# Changing an antibody Fv against an excisionase family DNA-binding protein

Target, an excisionase family DNA-binding protein from Actinomycetota: MPAELVGALKTIVEHLRAGHGVSVASLQAELTTVEAAELLNVSRPHLIKLVDGGALPFRMVGTHRRLRLVDVLAYRDRQDAAAREALDELTRQAEDLGLYD

Starting Fv: VH: EVQLQESGPSLVKPSQTLSLTCSVTGDSVSNGVWSWIRKFPGNKLEYMGYIDLSGITLYHPSLKSRISITRDTSKNQYYLQLNSVTTEDTATYYCASGGLKVWGAGTTVTVSS VL: DIVLTQSPATLSVTPGDSVSLSCRASQSVDSAVHWYQQKSHESPRLLIKYATERASGIPSRFSGSGSGTDFTLSINSVETEDFGMYFCQQTYDLPRTFGGGTKLEIK

Predicted starting complex, target first:
Amino acid sequence: MPAELVGALKTIVEHLRAGHGVSVASLQAELTTVEAAELLNVSRPHLIKLVDGGALPFRMVGTHRRLRLVDVLAYRDRQDAAAREALDELTRQAEDLGLYD
Amino acid sequence: EVQLQESGPSLVKPSQTLSLTCSVTGDSVSNGVWSWIRKFPGNKLEYMGYIDLSGITLYHPSLKSRISITRDTSKNQYYLQLNSVTTEDTATYYCASGGLKVWGAGTTVTVSS
Amino acid sequence: DIVLTQSPATLSVTPGDSVSLSCRASQSVDSAVHWYQQKSHESPRLLIKYATERASGIPSRFSGSGSGTDFTLSINSVETEDFGMYFCQQTYDLPRTFGGGTKLEIK
Repeated sequence: MPAELVGALKTIVEHLRAGHGVSVASLQAELTTVEAAELLNVSRPHLIKLVDGGALPFRMVGTHRRLRLVDVLAYRDRQDAAAREALDELTRQAEDLGLYD
Repeated sequence: EVQLQESGPSLVKPSQTLSLTCSVTGDSVSNGVWSWIRKFPGNKLEYMGYIDLSGITLYHPSLKSRISITRDTSKNQYYLQLNSVTTEDTATYYCASGGLKVWGAGTTVTVSS
Repeated sequence: DIVLTQSPATLSVTPGDSVSLSCRASQSVDSAVHWYQQKSHESPRLLIKYATERASGIPSRFSGSGSGTDFTLSINSVETEDFGMYFCQQTYDLPRTFGGGTKLEIK
């Protein structure tokens, strides 16, 4: 068994033992606008505005937009980071108002 | 019809913060991707960053430690802050809609003591 | 960052000439290259999107071609209002980057 595959299997087993689900996908996979919108939990019109406004890289295949999975995941990471920062700010404001001991 | 207009100081001293405002008419600032671009002396353009529909930002890596783009939906404006400026930040600053189809007139900012 | 190299830096022509401006990317950007014109004292204007698609209101004397790493903006029969700066931009990868520009000037 190739060493690269052994490392991946160990990671999968560790997640399953912790009770987590596992998803495997190619980093070179491409998504339609519908698939990208679903992954980002936004409407397709919202996703189109992001793409056409340059917030998400894409290429054309005929008349259809295609997005690389890695770029969509990178955008999702920025969504998650922004949500975490907003939560931290709310906590700091509560501390400033004396809502925690 | 979407229109954009920059406003702010034309002269900023080194080490200070450059603050610019883009006023948007003809669309809501919450409905699009809104960008800042600058043109240096010598005609070099740099895409500085954007703020999008969800308020998510992305900044040019060389500016990441000192740039902030924010918006105010009640005033229909978005903003650029660039901290700790040097003379190398002397440029004409533009705001632009997503896809860079509509640009403001540009505002020239000189960083000098 | 993807570097876009434009050549020539300056192109001197007489009105009526046909010209081609080059934009070369440091890696493949598929067709995600856009062209802008900037005349003196004006804001940039979008000419061509996605290598070949003219933006609304752009005269048919402007055309774009290329894919991958090599892109060309062609102006058939240059008019006096065409003199100015021309920039290419890529939106294939973040951050978006511009070329250094080509100045189109009267001979």

The site ran from target Val42 through a helix bearing His46 to Gly53, along a loop from Gly54 to Phe58, and into a strand at Arg59. It also took in Arg68, in another loop, and a helix bearing Asp71, Tyr75, Arg78 and Gln79.

Below, H: and L: mark the binder's heavy and light chains, and unprefixed residues belong to the target. Numbering is sequential along each chain and follows no antibody scheme. Each mutant was made from, and compared with, the best design so far, called the incumbent. All structures, and all verdicts on whether binding rose, fell or held, were computed rather than measured.

## L:p.Leu94Ser

Carrying L:p.Leu94Ser, the binder was predicted to interact more weakly with the target than the starting design did. In CDR-L3, L:Leu94 had rested against Pro57, whereas serine made no lasting contact. A proline ring offers a nonpolar surface, which serine was probably too short and polar to cover. Leucine stayed.

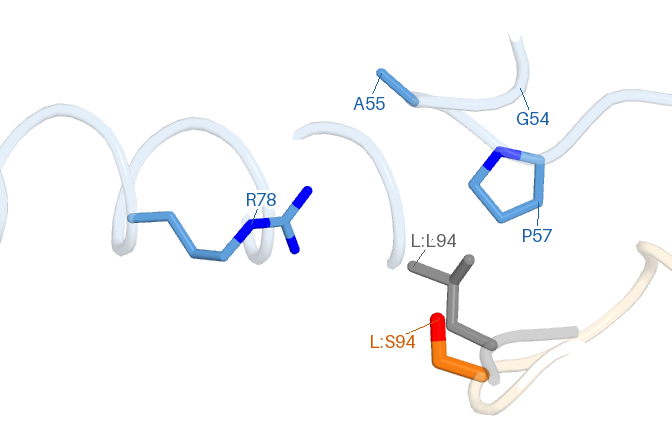
L:p.Leu94Ser is shown near Ala55, Pro57 and Arg78, with the old side chain gray, the new one orange and target residues blue. Only one of the repeated predictions is pictured each time, with dashes for its possible hydrogen bonds; the description keeps to bonds found in a majority of the models.

## H:p.Gly99Arg and L:p.Asp93Glu

With H:p.Gly99Arg and L:p.Asp93Glu, predicted binding deteriorated. In CDR-H3, H:Gly99 had only grazed Asp52 and Gly53, while arginine lay against both and hydrogen-bonded to their backbones. In CDR-L3, however, L:Asp93 had formed a salt bridge with Arg68, despite the like charge of nearby Asp71, and glutamate kept no persistent contact. Losing that bridge may have outweighed the gains, though the changes were not separated. Both were dropped.

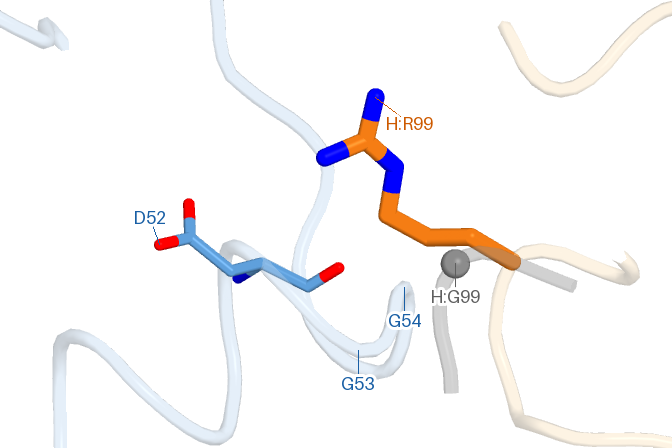
H:p.Gly99Arg is shown with target Asp52, Gly53 and Gly54.

## H:p.Ser54Phe and L:p.Thr91Ser

The variant combining H:p.Ser54Phe and L:p.Thr91Ser was predicted to enhance affinity. In CDR-H2, H:Ser54 had hydrogen-bonded to His46. Phenylalanine gave up that bond and settled against Val42, His46 and Leu50, a largely nonpolar patch suited to an aromatic ring. H:Ile56 also gained contact with Arg78, while L:91 in CDR-L3 merely brushed Pro57 before and after. Covering the patch was a plausible explanation, although neither change was tested alone. Both entered the incumbent.

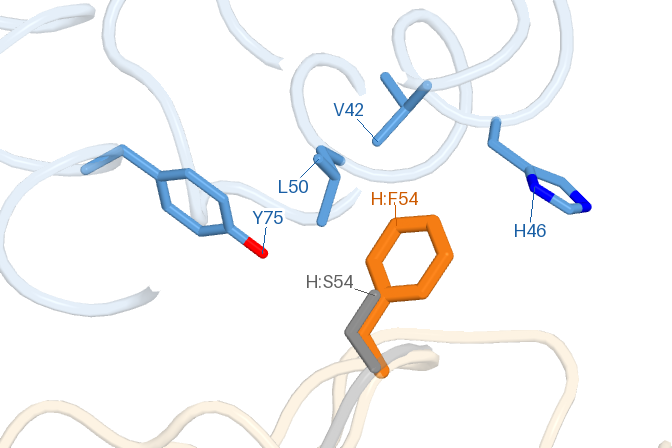
H:p.Ser54Phe is shown with target Val42, His46, Leu50 and Tyr75.

## H:p.Asn31Asp and L:p.Arg96Tyr

The thing to know about H:p.Asn31Asp with L:p.Arg96Tyr is that the pair strengthened the modelled interaction. In CDR-H1, H:Asn31 had scarcely reached Lys49, and aspartate, similar in size but negative, made a salt bridge with it. In CDR-L3, tyrosine did what L:Arg96 had done, lying against Gly54 and hydrogen-bonding to its backbone. Both changes made the binder less positive, which may have suited a site rich in basic residues. Their shares of the gain were unresolved, and both were carried forward.

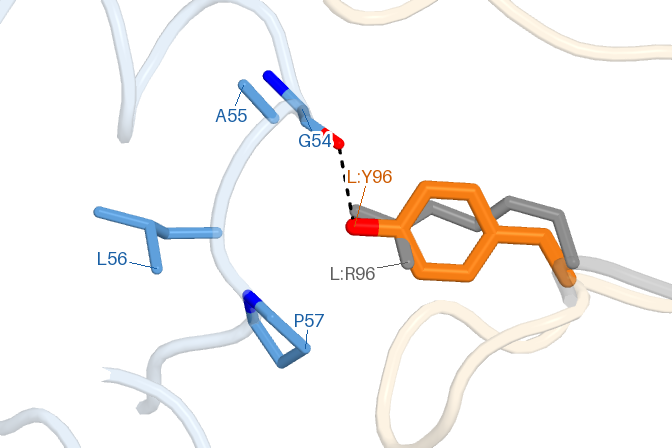
L:p.Arg96Tyr is shown beside the target loop from Gly54 to Pro57.

## H:p.Gly98Arg and L:p.Leu94Ala

Carrying H:p.Gly98Arg and L:p.Leu94Ala, the binder formed a weaker predicted interaction than the incumbent. H:Gly98 in CDR-H3 had skimmed Asp52 and Gly53, and arginine only skimmed Asp52. Alanine, like serine earlier, lost the hold of L:Leu94 on Pro57. H:Asp31 moved against Lys49, but H:Gly99 lost a backbone hydrogen bond to Gly53, and L:Tyr96 its close fit with Gly54. Either change could have loosened the grip on this stretch, and neither was kept.

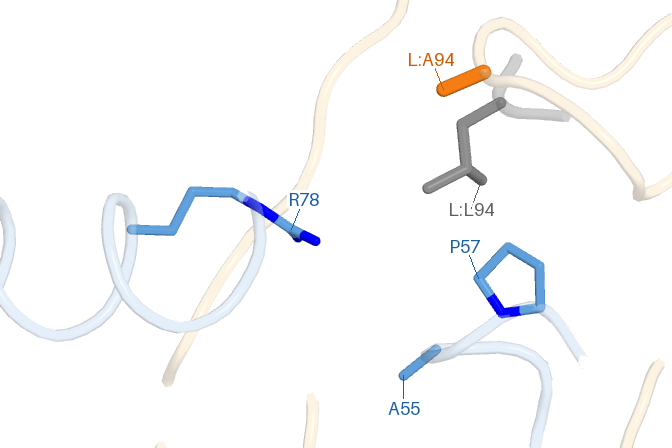
L:p.Leu94Ala is shown with target Ala55, Pro57 and Arg78.

## H:p.Tyr50Asp and H:p.Asp52Leu

With H:p.Tyr50Asp and H:p.Asp52Leu, both in CDR-H2, predicted binding deteriorated sharply. H:Tyr50 had covered Ala55 and hydrogen-bonded to its backbone and to Arg78. H:Asp52 had sat against Leu50 and hydrogen-bonded to Tyr75. The mutant could not be placed reliably on the target, so its contacts were unknown. Aspartate lacks tyrosine's ring and reach, and a leucine side chain cannot hydrogen-bond, so either loss could have mattered. The incumbent stood.

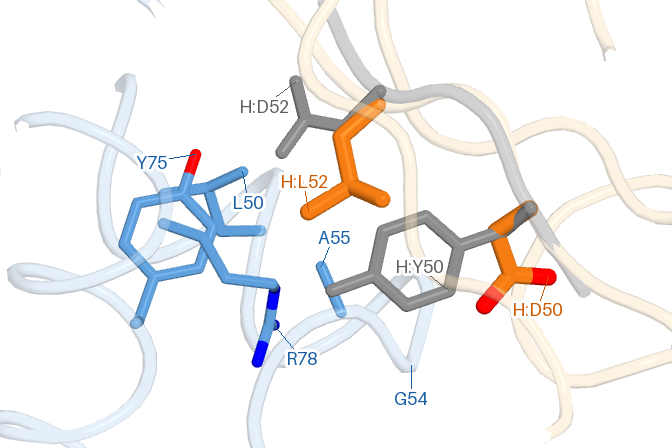
H:p.Tyr50Asp and H:p.Asp52Leu are laid onto the earlier design's pose, near target Leu50, Ala55, Tyr75 and Arg78.

## H:p.Asp31Gln and H:p.Tyr50His

The variant with H:p.Asp31Gln and H:p.Tyr50His was roughly neutral for predicted affinity. Glutamine replaced the salt bridge to Lys49 with a hydrogen bond. Histidine still lay against Ala55 but lost the tyrosine's hydrogen bonds, and H:Val33 slipped off Ala55. These polar contacts therefore seemed dispensable here, with a smaller ring perhaps sufficient at H:50. The incumbent was retained.

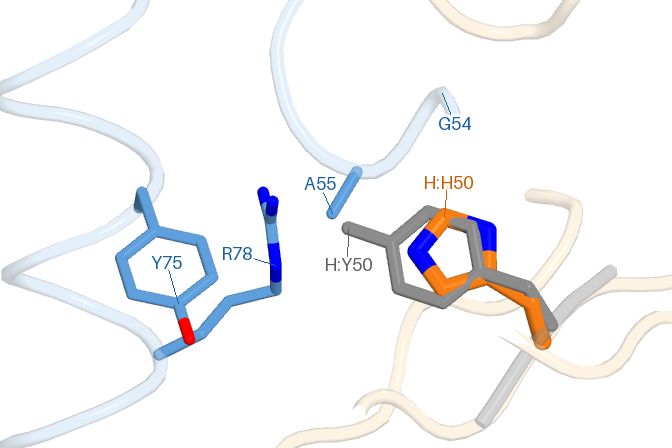
H:p.Tyr50His is shown with target Gly54, Ala55, Tyr75 and Arg78.

## H:p.Asp31Tyr and H:p.Thr57Glu

H:p.Asp31Tyr together with H:p.Thr57Glu weakened the computed interaction. Tyrosine exchanged the salt bridge for contact with His46 and Lys49, while H:Leu53 lost Lys49 and H:Val33 gained Leu50. In CDR-H2, glutamate stayed as marginal to Arg78 as H:Thr57 had been, forming no salt bridge. Since glutamine had been tolerated at H:31, the ring's bulk seemed a likelier problem than the lost charge, though the glutamate might also have been responsible. Both changes were discarded.

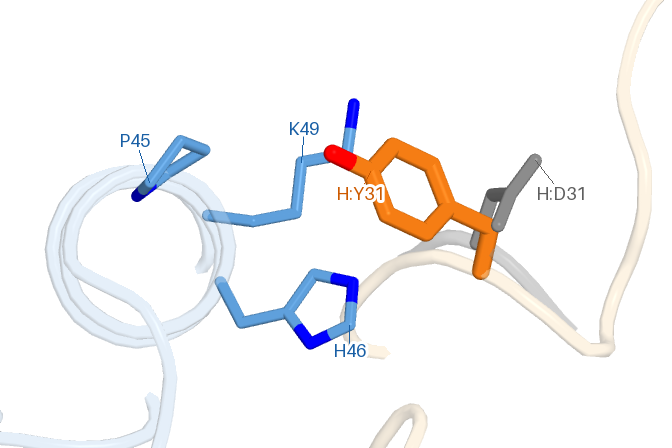
H:p.Asp31Tyr is shown with target Pro45, His46 and Lys49.

## H:p.Phe54His and H:p.Leu58Ile

Carrying H:p.Phe54His and H:p.Leu58Ile, the binder was predicted to hold the target far more weakly. Histidine hydrogen-bonded to His46 and still met Leu50, but lost Val42. Isoleucine leaned on Arg78, as H:Leu58 in CDR-H2 had. Elsewhere, H:Tyr50 lost its bond to Arg78 and L:Leu94 left Pro57. A polar ring may have suited the nonpolar patch poorly, and isoleucine's branching near the backbone may have unsettled its neighbours. Neither change was adopted.

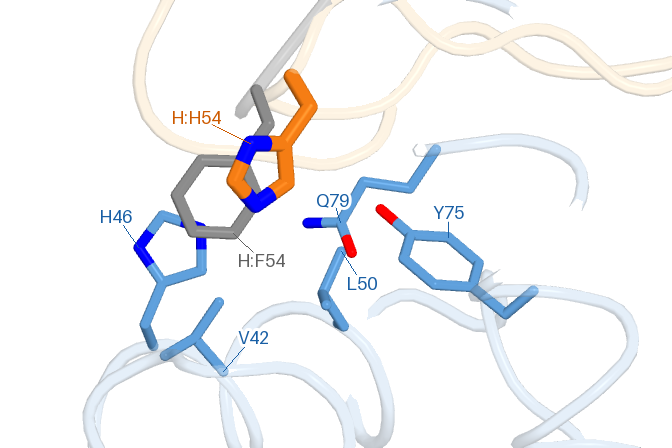
H:p.Phe54His is shown with target Val42, His46, Leu50, Tyr75 and Gln79.

## H:p.Ser30Ala

With H:p.Ser30Ala, predicted binding held about steady. Neither residue at this CDR-H1 position maintained contact with the target, so removing the hydroxyl apparently cost little. The incumbent kept its serine.

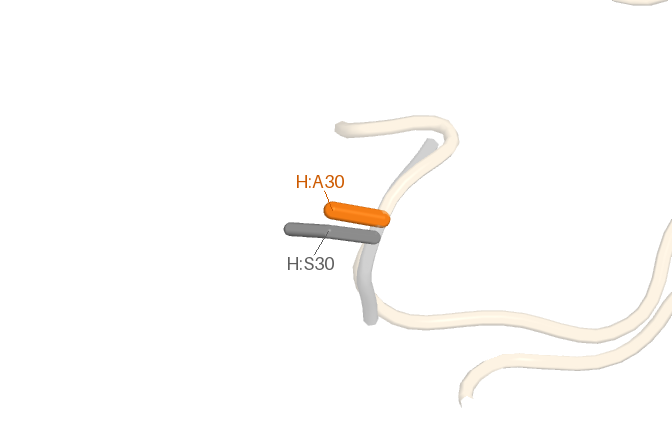
H:p.Ser30Ala is shown with no target residue close enough to draw.

## H:p.Gly99Asn

H:p.Gly99Asn was an affinity-enhancing change in the modelled complex. Asparagine preserved glycine's backbone hydrogen bond with Gly53, nestled against that residue, and added a hydrogen bond to the backbone of Asp52. Carbonyls at the end of a helix often lack partners, which a small amide can supply. Arginine had made similar contacts in a weaker mutant, but had been accompanied by L:p.Asp93Glu. Here the gain belonged to a single change, and the mutant became the incumbent.

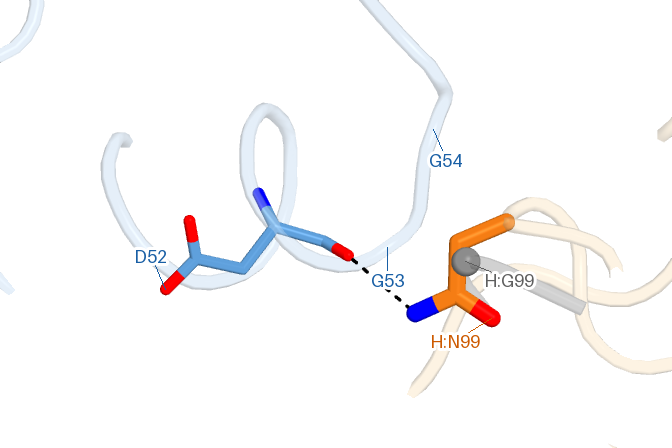
H:p.Gly99Asn is shown with target Asp52, Gly53 and Gly54.

## L:p.Tyr50His

The thing to know about L:p.Tyr50His is that it left the predicted interaction much as it was. L:Tyr50 in CDR-L2 had rested on Phe58, which histidine hardly reached. That aromatic contact apparently contributed little, but the change offered no advantage and was not kept.

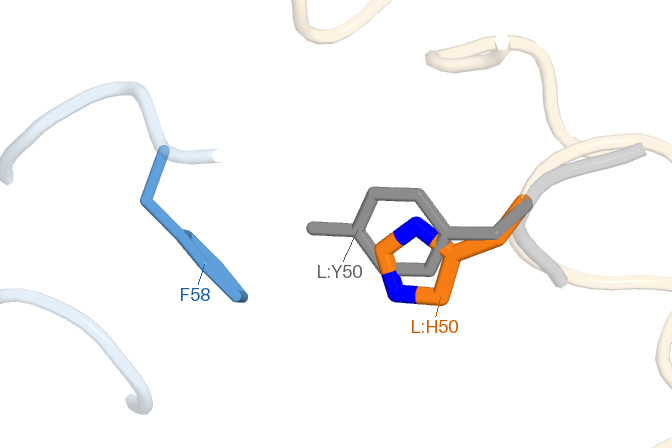
L:p.Tyr50His is shown with target Phe58.

## H:p.Ile56Thr and L:p.Leu94Tyr

Carrying H:p.Ile56Thr and L:p.Leu94Tyr, the binder had a weaker computed interaction than the incumbent. In CDR-H2, threonine kept the contacts of H:Ile56 with Tyr75 and Arg78 and added Gln79, but H:Thr57 lost a backbone hydrogen bond to Arg78. Tyrosine failed to engage Pro57. With larger and smaller replacements alike losing that contact, leucine's shape seemed to matter, although threonine may have shared the blame. Both changes were dropped.

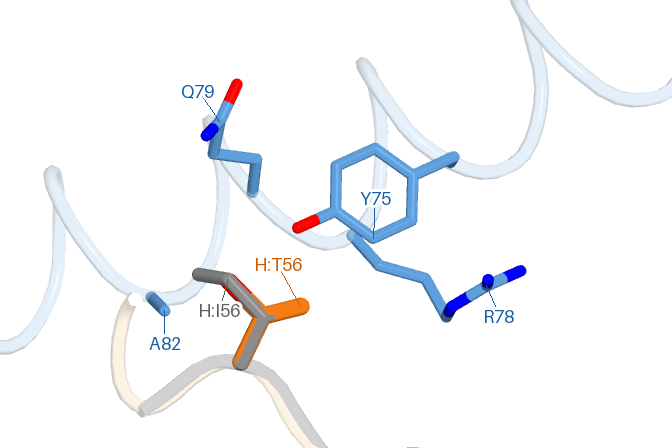
H:p.Ile56Thr is shown with target Tyr75, Arg78, Gln79 and Ala82.

## H:p.Asp31Gln and L:p.Tyr92Lys

With H:p.Asp31Gln and L:p.Tyr92Lys, expected binding stayed about level. In this incumbent H:Asp31 only grazed Lys49, suggesting that its salt bridge had been fragile, and glutamine formed a hydrogen bond there. In CDR-L3, lysine kept the backbone hydrogen bond and close contact that L:Tyr92 had made with Arg68, but lost the side-chain bond and brought like charges together. The backbone contact may have been what counted, or the changes may have offset each other. The incumbent remained.

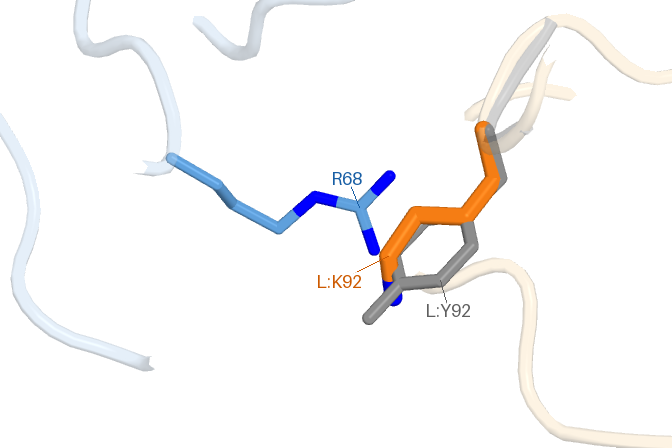
L:p.Tyr92Lys is shown with target Arg68.

## H:p.Asp52Ile and H:p.Asn99Ser

The variant combining H:p.Asp52Ile and H:p.Asn99Ser greatly reduced predicted affinity. H:Asp52 had touched Leu50 and Tyr75 and hydrogen-bonded to the latter, while H:Asn99 had held the backbone at Asp52 and Gly53. No trustworthy arrangement of the complex emerged, so the new contacts could not be read. Both mutants with a hydrophobic residue at H:52 had fared this way, pointing to a need for the aspartate, though each carried another change. Neither substitution was kept.

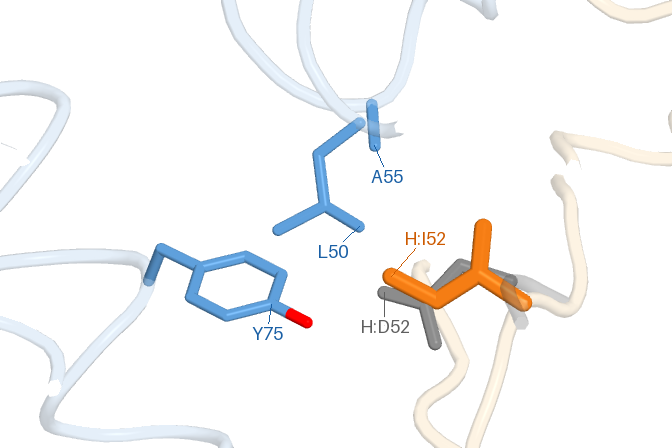
H:p.Asp52Ile is laid onto the earlier design's pose, near target Leu50, Ala55 and Tyr75.

## The final design and what the target wanted

The best design carried H:p.Asn31Asp, H:p.Ser54Phe, H:p.Gly99Asn, L:p.Thr91Ser and L:p.Arg96Tyr. It was predicted to bind far better than the start, with a confidently modelled interface.

Final Fv: VH: EVQLQESGPSLVKPSQTLSLTCSVTGDSVSDGVWSWIRKFPGNKLEYMGYIDLFGITLYHPSLKSRISITRDTSKNQYYLQLNSVTTEDTATYYCASGNLKVWGAGTTVTVSS VL: DIVLTQSPATLSVTPGDSVSLSCRASQSVDSAVHWYQQKSHESPRLLIKYATERASGIPSRFSGSGSGTDFTLSINSVETEDFGMYFCQQSYDLPYTFGGGTKLEIK

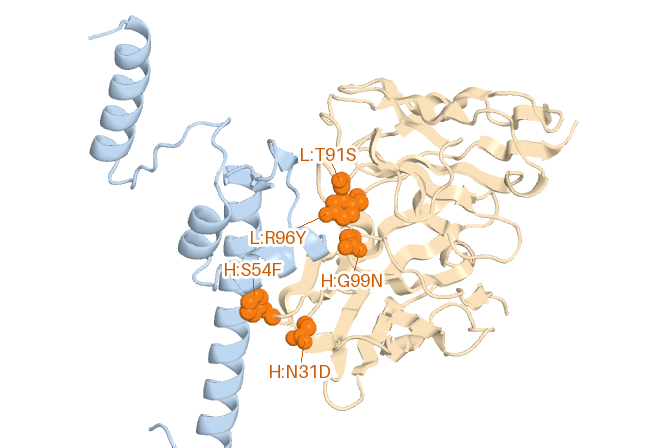
The final complex is shown with the target pale blue, the binder pale orange and the side chains that differ from the start as orange spheres.

The predictions favored an interface built largely on CDR-H2, with a nonpolar ring at H:54 over Val42, His46 and Leu50, aspartate at H:52 bonding to Tyr75, and a ring at H:50 against Ala55. Aliphatic side chains at H:53, H:56 and H:58 lined the helices. Around this core, the models preferred a small amide at H:99 for the backbone of Asp52 and Gly53, leucine at L:94 for Pro57, aspartate at L:93 for Arg68, and tyrosine at L:96 beside Gly54. H:30, L:50 and L:92 appeared more forgiving, and H:31 accepted aspartate or glutamine.

The predictions argued most strongly against hydrophobic residues at H:52, aspartate at H:50, and histidine at H:54 with isoleucine at H:58. They also disfavored arginine in CDR-H3, a bulky ring at H:31 and every replacement tried for L:Leu94. Of these warnings, only serine at L:94 was tested alone, so the rest remained inferences from paired changes.